# Residue changes in a nanobody designed against an MqsR family toxin

The target is a bacterial MqsR family toxin from a type II toxin-antitoxin system.

Target sequence: MEKRKPHYGLDALKMLLLHESTRIVTRSGRLGAAMLGYFDDEAMVSRVIRLVPREFYKSMTTYGNSRIWQDVYRTKDGNVGIYVKLQKSLDGKGVIISFKPLDEEVV

Starting nanobody, numbered sequentially rather than by an antibody scheme: QVQLQESGGGLVQAGGSLRLSCAASGNDFSRYIFGWYRQAPGKERELVASITRYGRGAYADSVKGRFTISRDNAKNTVYLQMNSLKPEDTAVYYCAAVENDDDDDDYDYDDANLYWGQGTQVTVSS

The predicted pose of the binder on its target:
Amino acid sequence: MEKRKPHYGLDALKMLLLHESTRIVTRSGRLGAAMLGYFDDEAMVSRVIRLVPREFYKSMTTYGNSRIWQDVYRTKDGNVGIYVKLQKSLDGKGVIISFKPLDEEVV
Amino acid sequence: QVQLQESGGGLVQAGGSLRLSCAASGNDFSRYIFGWYRQAPGKERELVASITRYGRGAYADSVKGRFTISRDNAKNTVYLQMNSLKPEDTAVYYCAAVENDDDDDDYDYDDANLYWGQGTQVTVSS
Repeated sequence: MEKRKPHYGLDALKMLLLHESTRIVTRSGRLGAAMLGYFDDEAMVSRVIRLVPREFYKSMTTYGNSRIWQDVYRTKDGNVGIYVKLQKSLDGKGVIISFKPLDEEVV
Repeated sequence: QVQLQESGGGLVQAGGSLRLSCAASGNDFSRYIFGWYRQAPGKERELVASITRYGRGAYADSVKGRFTISRDNAKNTVYLQMNSLKPEDTAVYYCAAVENDDDDDDYDYDDANLYWGQGTQVTVSS
């Protein structure tokens, strides 16, 4: 399922993501981020906390679980587009699910 | 629910210090993660610092080493100690609170567990 408004408050996600004890960064997120030159979790988080509401793209459920929503943002670093997918975990942590290059030009 | 009120803002010269306070009223102060945001005129609101329920702070790169967030659970108060202030720190500063509880019950649910104060002005003159 998809919807055109965020499931999570962006500012709430940022507060959770800022501290290592309340965040999770997935292996997929780290691998994608490395392609963009973001080589540790703190570098990824520093970019994510600069997201703004107008960069929201969509919210979507996972294929296997329609109760878990993931919020997608599209942003950029210079001319390079970045796809960011965020959620909360069941125990209330902020999660970076994806942080990877967009395959299209972001203007 | 929690209600937040900031204080301690004002005018200060560059290189100076200020200490902001955020008084929280309502239930369960110890369950919240708190943070400080700021918004300068014409700019997006930005997260400056957050503090876990157990008192560990984390900081945006722009303020790391200069600002310290702390909490006093006995006084239901969160603080932001701001040192080495720069004109770029000029903004309205907002206290915010969030529960890191699960909220997986609601299709259209937004950020209903995020609470804001009214803001306090900090002006740093050169």

All structures and binding outcomes here are predictions drawn from modelled interfaces, not measurements.

## Step 1: A58Y

Ala58, in the binder's CDR2, rests against target Leu18 and His19. A58Y gives a far worse predicted binder and is discarded. The variant cannot be placed reliably on the target, possibly because a ring does not fit where the methyl group sits.

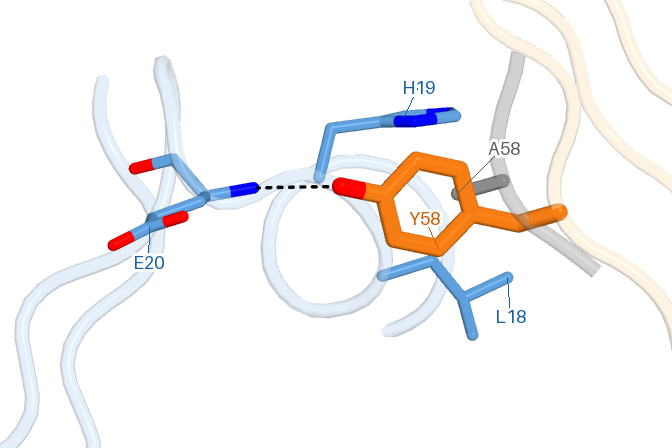
A58Y beside target Leu18, His19 and Glu20, with the old side chain gray, the new one orange and target residues blue. These views use one predicted model apiece and draw its polar contacts as dashes; the text goes by what most predictions agree on, which may be fewer bonds.

## Step 2: T52D

Thr52, also in CDR2, lies against target His19. With T52D, predicted affinity is higher, and the change enters the working design. Asp52 keeps that contact, adds a backbone hydrogen bond with His19 and hydrogen-bonds to target Ser21. Binder Ser50 and Ile51 also bond to His19, while Arg56 stops packing against it. The carboxylate probably anchors the loop by accepting a bond from Ser21.

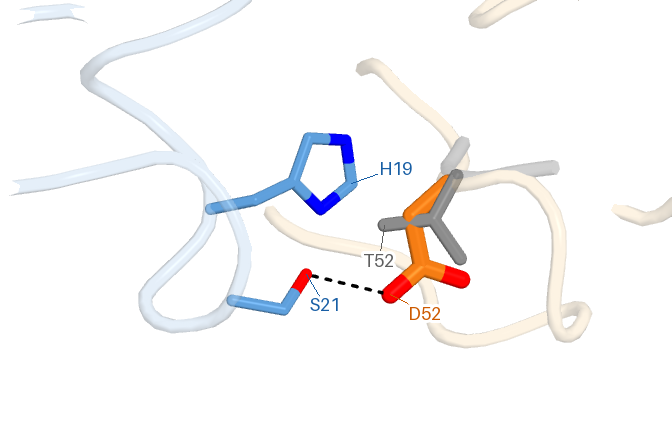
T52D with target His19 and Ser21.

## Step 3: N100D

Asn100 in CDR3 only grazes target Asp91 and Gly92. Relative to the working design, N100D makes a poorer predicted binder, so Asn100 stays. The aspartate finds no lasting contact, plausibly because target Asp91 repels its negative charge.

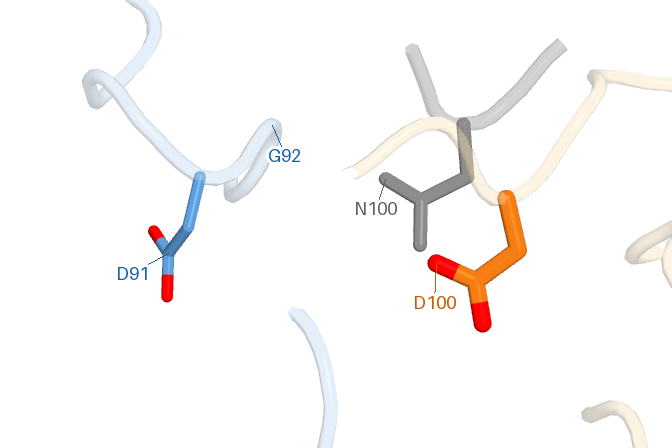
N100D near target Asp91 and Gly92.

## Step 4: D102G, Y107F and Y109S

In CDR3, Asp102 skims target Leu90 to Gly92, and Tyr109 leans on target Tyr8. Binder Tyr107 meets target Ile68 and Leu90 and has a backbone hydrogen bond with His7. The binding prediction is essentially no change, and the set is not kept.

Phe107 disengages and Gly102 stays marginal, but Ser109 bonds to the backbone of target His7 and Tyr8. Binder Ser50 and Ile51 lose their bonds to target His19. Gains and losses may cancel.

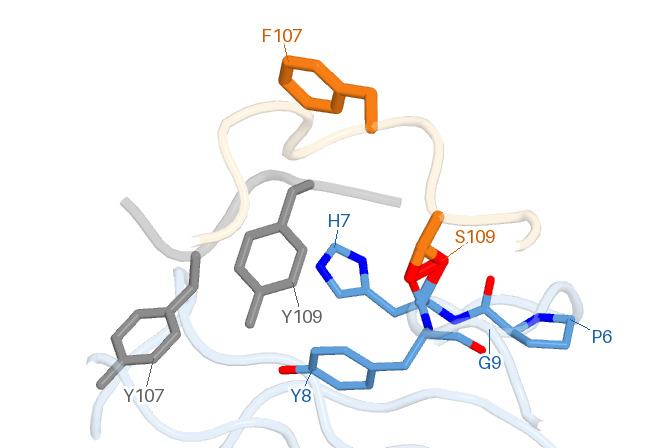
Y109S and Y107F near target Pro6, His7, Tyr8 and Gly9, with the old binder overlaid on the new pose.

## Step 5: I51D, R56Y and D108G

Ile51 and Arg56 in CDR2 make backbone hydrogen bonds with target His19, while Asp108 in CDR3 brushes target His7. The variant shows poorer predicted binding and is dropped. Tyr56 keeps its bond and Gly108 gains a backbone bond with His7, but binder Asp51 and Ser50 no longer bond to His19. A charge replacing hydrophobic Ile51 may unsettle CDR2, though its effect is not isolated.

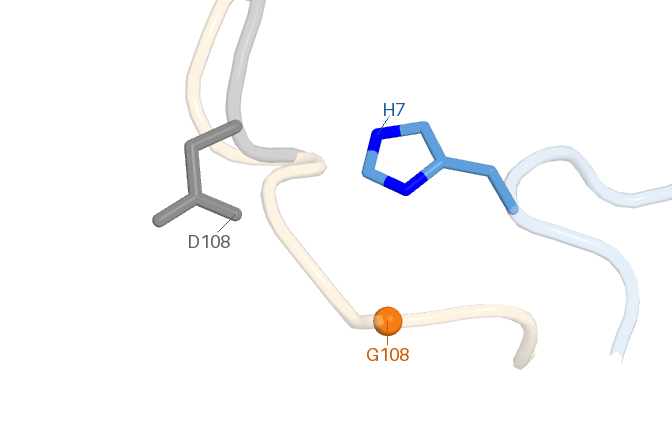
D108G beside target His7, with the old binder overlaid on the new pose.

## Step 6: F34I, G57Y and D106G

Phe34 (CDR1), Gly57 (CDR2) and Asp106 (CDR3) lightly touch target Met15, His19 and Arg67, respectively. Together the changes give a far worse predicted binder, and none is kept. The new residues remain peripheral, and binder Ile51 loses its bond to His19, although Arg56 and Asn100 gain contacts. These shifts do not explain so large a loss.

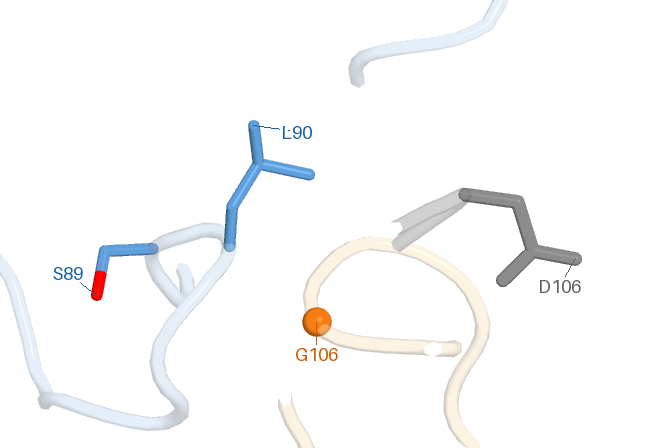
D106G near target Ser89 and Leu90, with the old binder overlaid on the new pose.

## Step 7: S50E, Y59F and D111N

In CDR2, Ser50 packs against and hydrogen-bonds to target His19, and Tyr59 grazes target Leu18. Asp111 in CDR3 skims target Gly9 and Leu10. Predicted affinity is far lower, and the working design stands. No dependable bound arrangement emerges. A longer, charged side chain at position 50 could crowd His19, but the changes cannot be separated here.

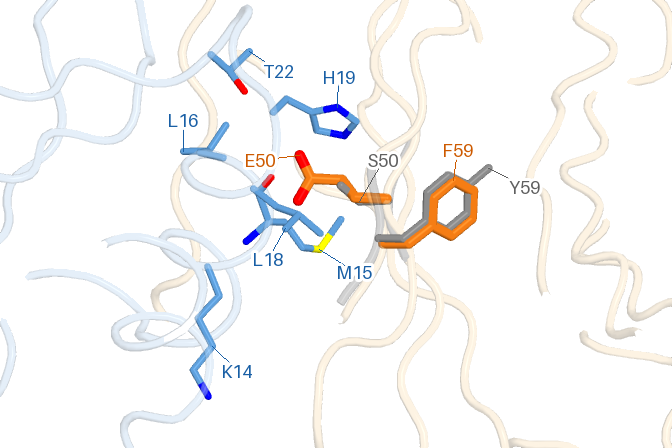
S50E and Y59F near target Met15, Leu18 and His19, with the variant overlaid on the earlier design's pose.

## Step 8: D111N

Binder Asp111, at the fringe of target Gly9 and Leu10, now changes alone. Relative to the working design, D111N makes a roughly equivalent predicted binder and is not adopted. Asn111 has no stable contact, and binder Ser50 and Ile51 release target His19 as Arg56 settles against it. The preceding loss therefore probably involves S50E, Y59F or both.

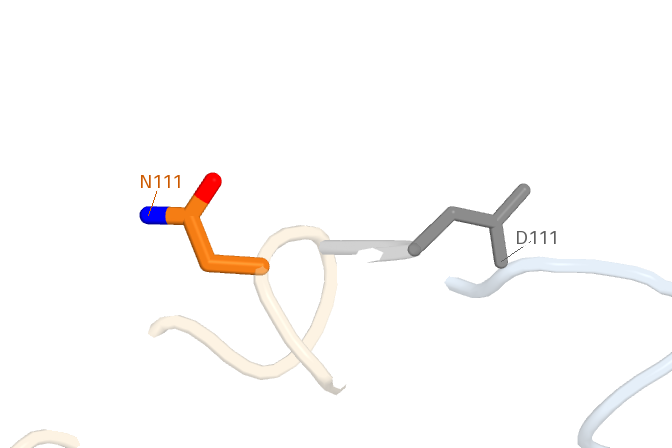
D111N, with the old binder overlaid on the new pose and no target residue close enough to draw.

## Step 9: V98L

Val98 in CDR3 sits against target Met15. The binding prediction for V98L is a gain, and it joins the working design. Leu98 reaches target Leu16 as well as Met15, while binder Ile33 shifts from target Thr22 to Met15. The longer side chain likely covers this hydrophobic helix face more fully, outweighing the contact that binder Ser50 loses with target His19.

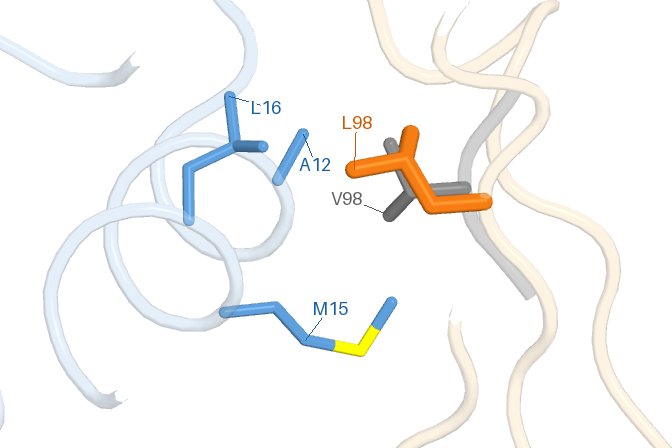
V98L with target Ala12, Met15 and Leu16.

## Step 10: D104A

Asp104 in CDR3 has no persistent partner on the target. The D104A variant shows about the same predicted binding and is set aside. Ala104 merely brushes target Leu90, suggesting that neither side chain contributes much.

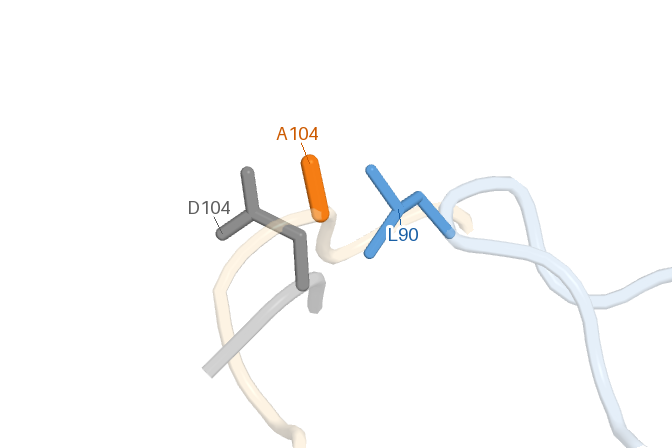
D104A near target Leu90.

## Step 11: D52S, N100Y and D102Y

Binder Asp52 hydrogen-bonds to target Ser21. In CDR3, Asn100 now rests on target Gly92 and bonds to its backbone, while Asp102 is unengaged. The combination gives a far worse predicted binder and is rejected.

Tyr100 lies against target Leu16, Thr22 and Gly92 and bonds to the backbone of Asp91. Binder Tyr102 finds no partner, and Ser52 lacks the bond to target Ser21. That missing bond is a plausible cause, since serine is shorter and uncharged.

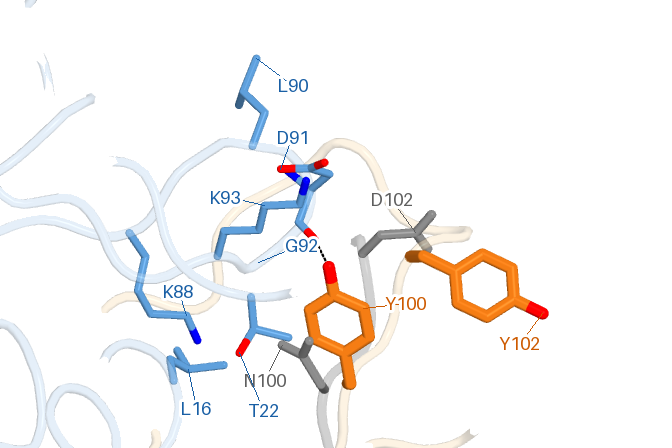
N100Y and D102Y with target residues including Leu16, Thr22, Asp91 and Gly92.

## Step 12: R56K, N100Y and Y109D

Arg56 in CDR2 meets target His19 through packing and a backbone hydrogen bond. In CDR3, Asn100 holds target Gly92, and Tyr109 grazes target His7. Predicted affinity is higher, and all three changes pass into the working design.

Tyr100 again spans target Leu16, Thr22 and Gly92 and bonds to the Asp91 backbone. Binder Asp109 rests on target His7. Lys56 largely withdraws from target His19, which binder Ser50 and Asp52 engage again. The tyrosine may help by bridging the target's helix and the turn around Gly92, although it cannot take sole credit. Its presence here points to D52S or D102Y as the liability in step 11.

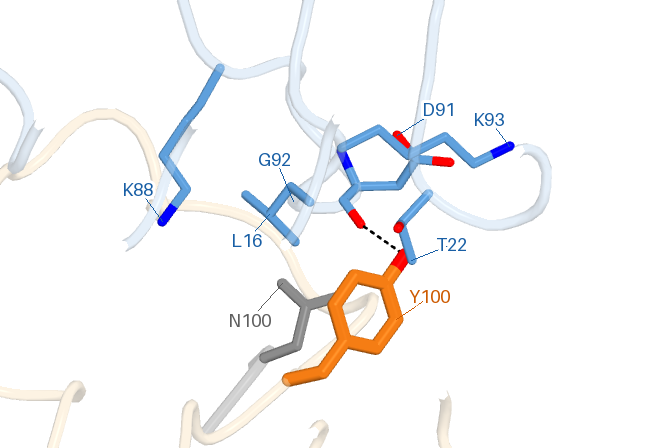
N100Y among target Leu16, Thr22, Lys88, Asp91, Gly92 and Lys93.

## Step 13: I33V, D104Y and Y107I

Ile33 in CDR1 contacts target Met15. In CDR3, Asp104 skims target Leu90, and Tyr107 lies across target Ile68, Lys88, Ser89 and Leu90. Relative to the working design, these changes make a poorer predicted binder and are dropped. Val33 still meets Met15 and Tyr104 reaches Lys88, but Ile107 loses its hold. That lost packing need not be the cause, as a smaller residue 33 or a bulkier residue 104 could also matter.

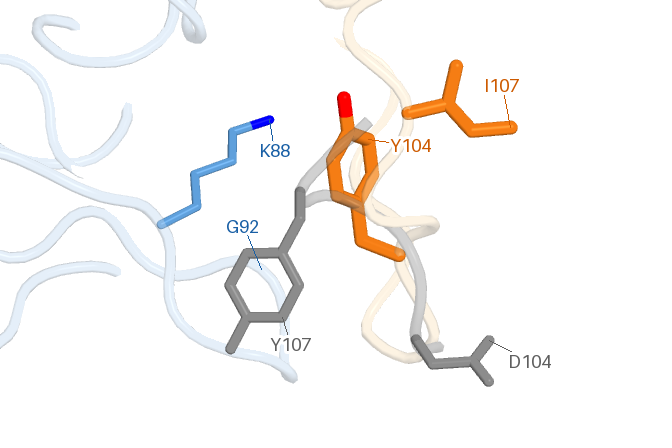
Y107I and D104Y near target Lys88 and Gly92, with the old binder overlaid on the new pose.

## Step 14: F34L, D101K and D108Q

Phe34 in CDR1 and Asp101 and Asp108 in CDR3 make glancing contact with target Met15, Asp91 and His7, respectively. The binding prediction is essentially no change, so the working design stands. All three replacements stay peripheral. Lys101 forms no salt bridge with target Asp91, which may be why reversing the charge brings no evident benefit.

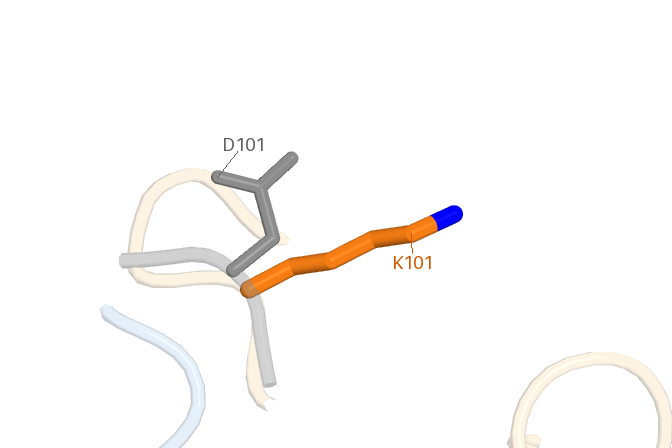
D101K, with no target residue near enough to draw.

## Step 15: A96R

Ala96, at the base of CDR3, just reaches target Met15. The A96R variant shows far poorer predicted binding and is discarded. Arg96 forms a salt bridge with target Asp11, but binder Leu114 and Trp116 lose their packing there. The bulky arginine probably disrupts a site where binder Arg45 already supplies a positive charge.

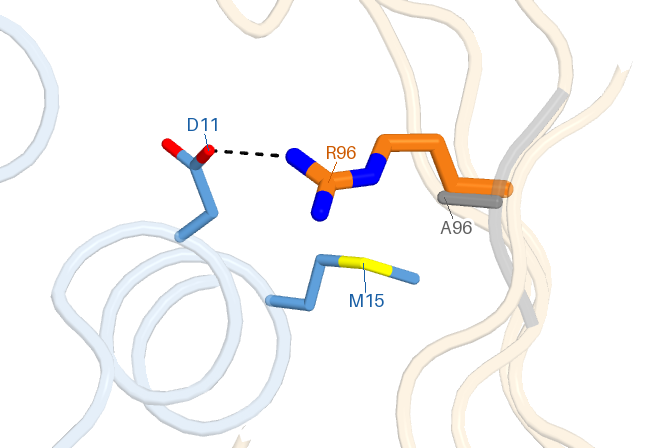
A96R with target Asp11 and Met15.

## Step 16: D52Y, D108S and D111H

Asp52 in CDR2 touches target His19 and bonds to Ser21, while Asp108 and Asp111 in CDR3 brush target His7 and Gly9. The result is a far worse predicted binder, which is not kept. Tyr52 lies against target His19 and Thr22 without bonding to Ser21, and binder Ser50 loses its grip on His19. Ser108 stays marginal, and His111 meets target Gly9. As in step 11, losing Asp52 is the likeliest cause, though not an isolated one.

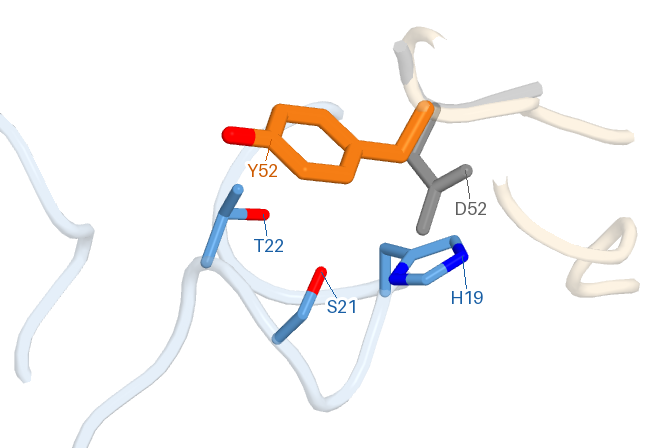
D52Y with target His19, Ser21 and Thr22.

## Step 17: I33L

Ile33 in CDR1 rests on target Met15. With I33L, predicted affinity is similar, and isoleucine stays. Leu33 only skims target Met15, His19 and Thr22, while binder Asp110 gains a salt bridge with target Lys88. Close packing at position 33 may matter little, or the new bridge may compensate.

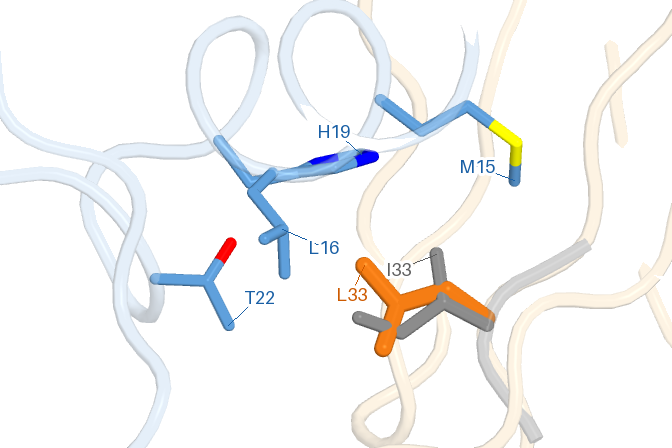
I33L near target Met15, Leu16, His19 and Thr22.

## Step 18: Y107D

Tyr107 in CDR3 covers target Ile68 and Lys88 to Leu90. Relative to the working design, Y107D makes a roughly equivalent predicted binder and is not adopted. Asp107 only grazes target His7, while binder Asp102 picks up target Asp91. The ring's broad contact appears dispensable, so its loss alone is unlikely to explain step 13.

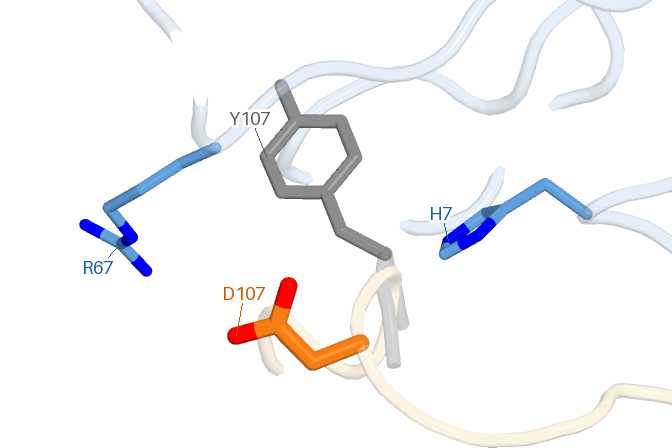
Y107D near target His7 and Arg67, with the old binder overlaid on the new pose.

## The final design and what the target favors

The best design comes from step 12 and carries T52D, R56K, V98L, N100Y and Y109D. It is predicted to bind far better than the starting nanobody, with a confidently modelled interface.

Final sequence: QVQLQESGGGLVQAGGSLRLSCAASGNDFSRYIFGWYRQAPGKERELVASIDRYGKGAYADSVKGRFTISRDNAKNTVYLQMNSLKPEDTAVYYCAALEYDDDDDDYDDDDANLYWGQGTQVTVSS

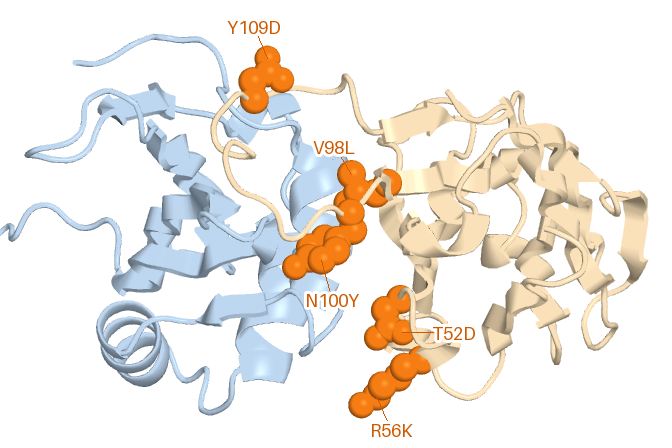
The final complex, with the target pale blue, the binder pale orange and side chains that differ from the start as orange spheres.

The predictions favor a binder that covers the target helix from Asp11 to Leu18 with mostly hydrophobic side chains. Binder Leu98, preferred over valine, joins Ile33, Tyr37 and Leu47 around target Met15. Binder Tyr37, Arg45, Leu114 and Trp116 surround target Asp11, with Arg45 pairing its charge, though these positions are never varied.

At target His19 and Ser21, the predictions favor compact polar residues in CDR2, above all a hydrogen-bonding aspartate at position 52, alongside serine at 50. At binder position 100, they favor a tyrosine reaching target Leu16, Thr22 and Gly92, at least in company with R56K and Y109D.

They disfavor bulk at binder positions 58 and 96 and negative charge at 100, and, less certainly, acidic residues at 50 and 51. Single changes at CDR3 positions 104, 107 and 111 make little predicted difference. A new contact is thus no assurance of better predicted binding, especially when it displaces existing packing around the target helix.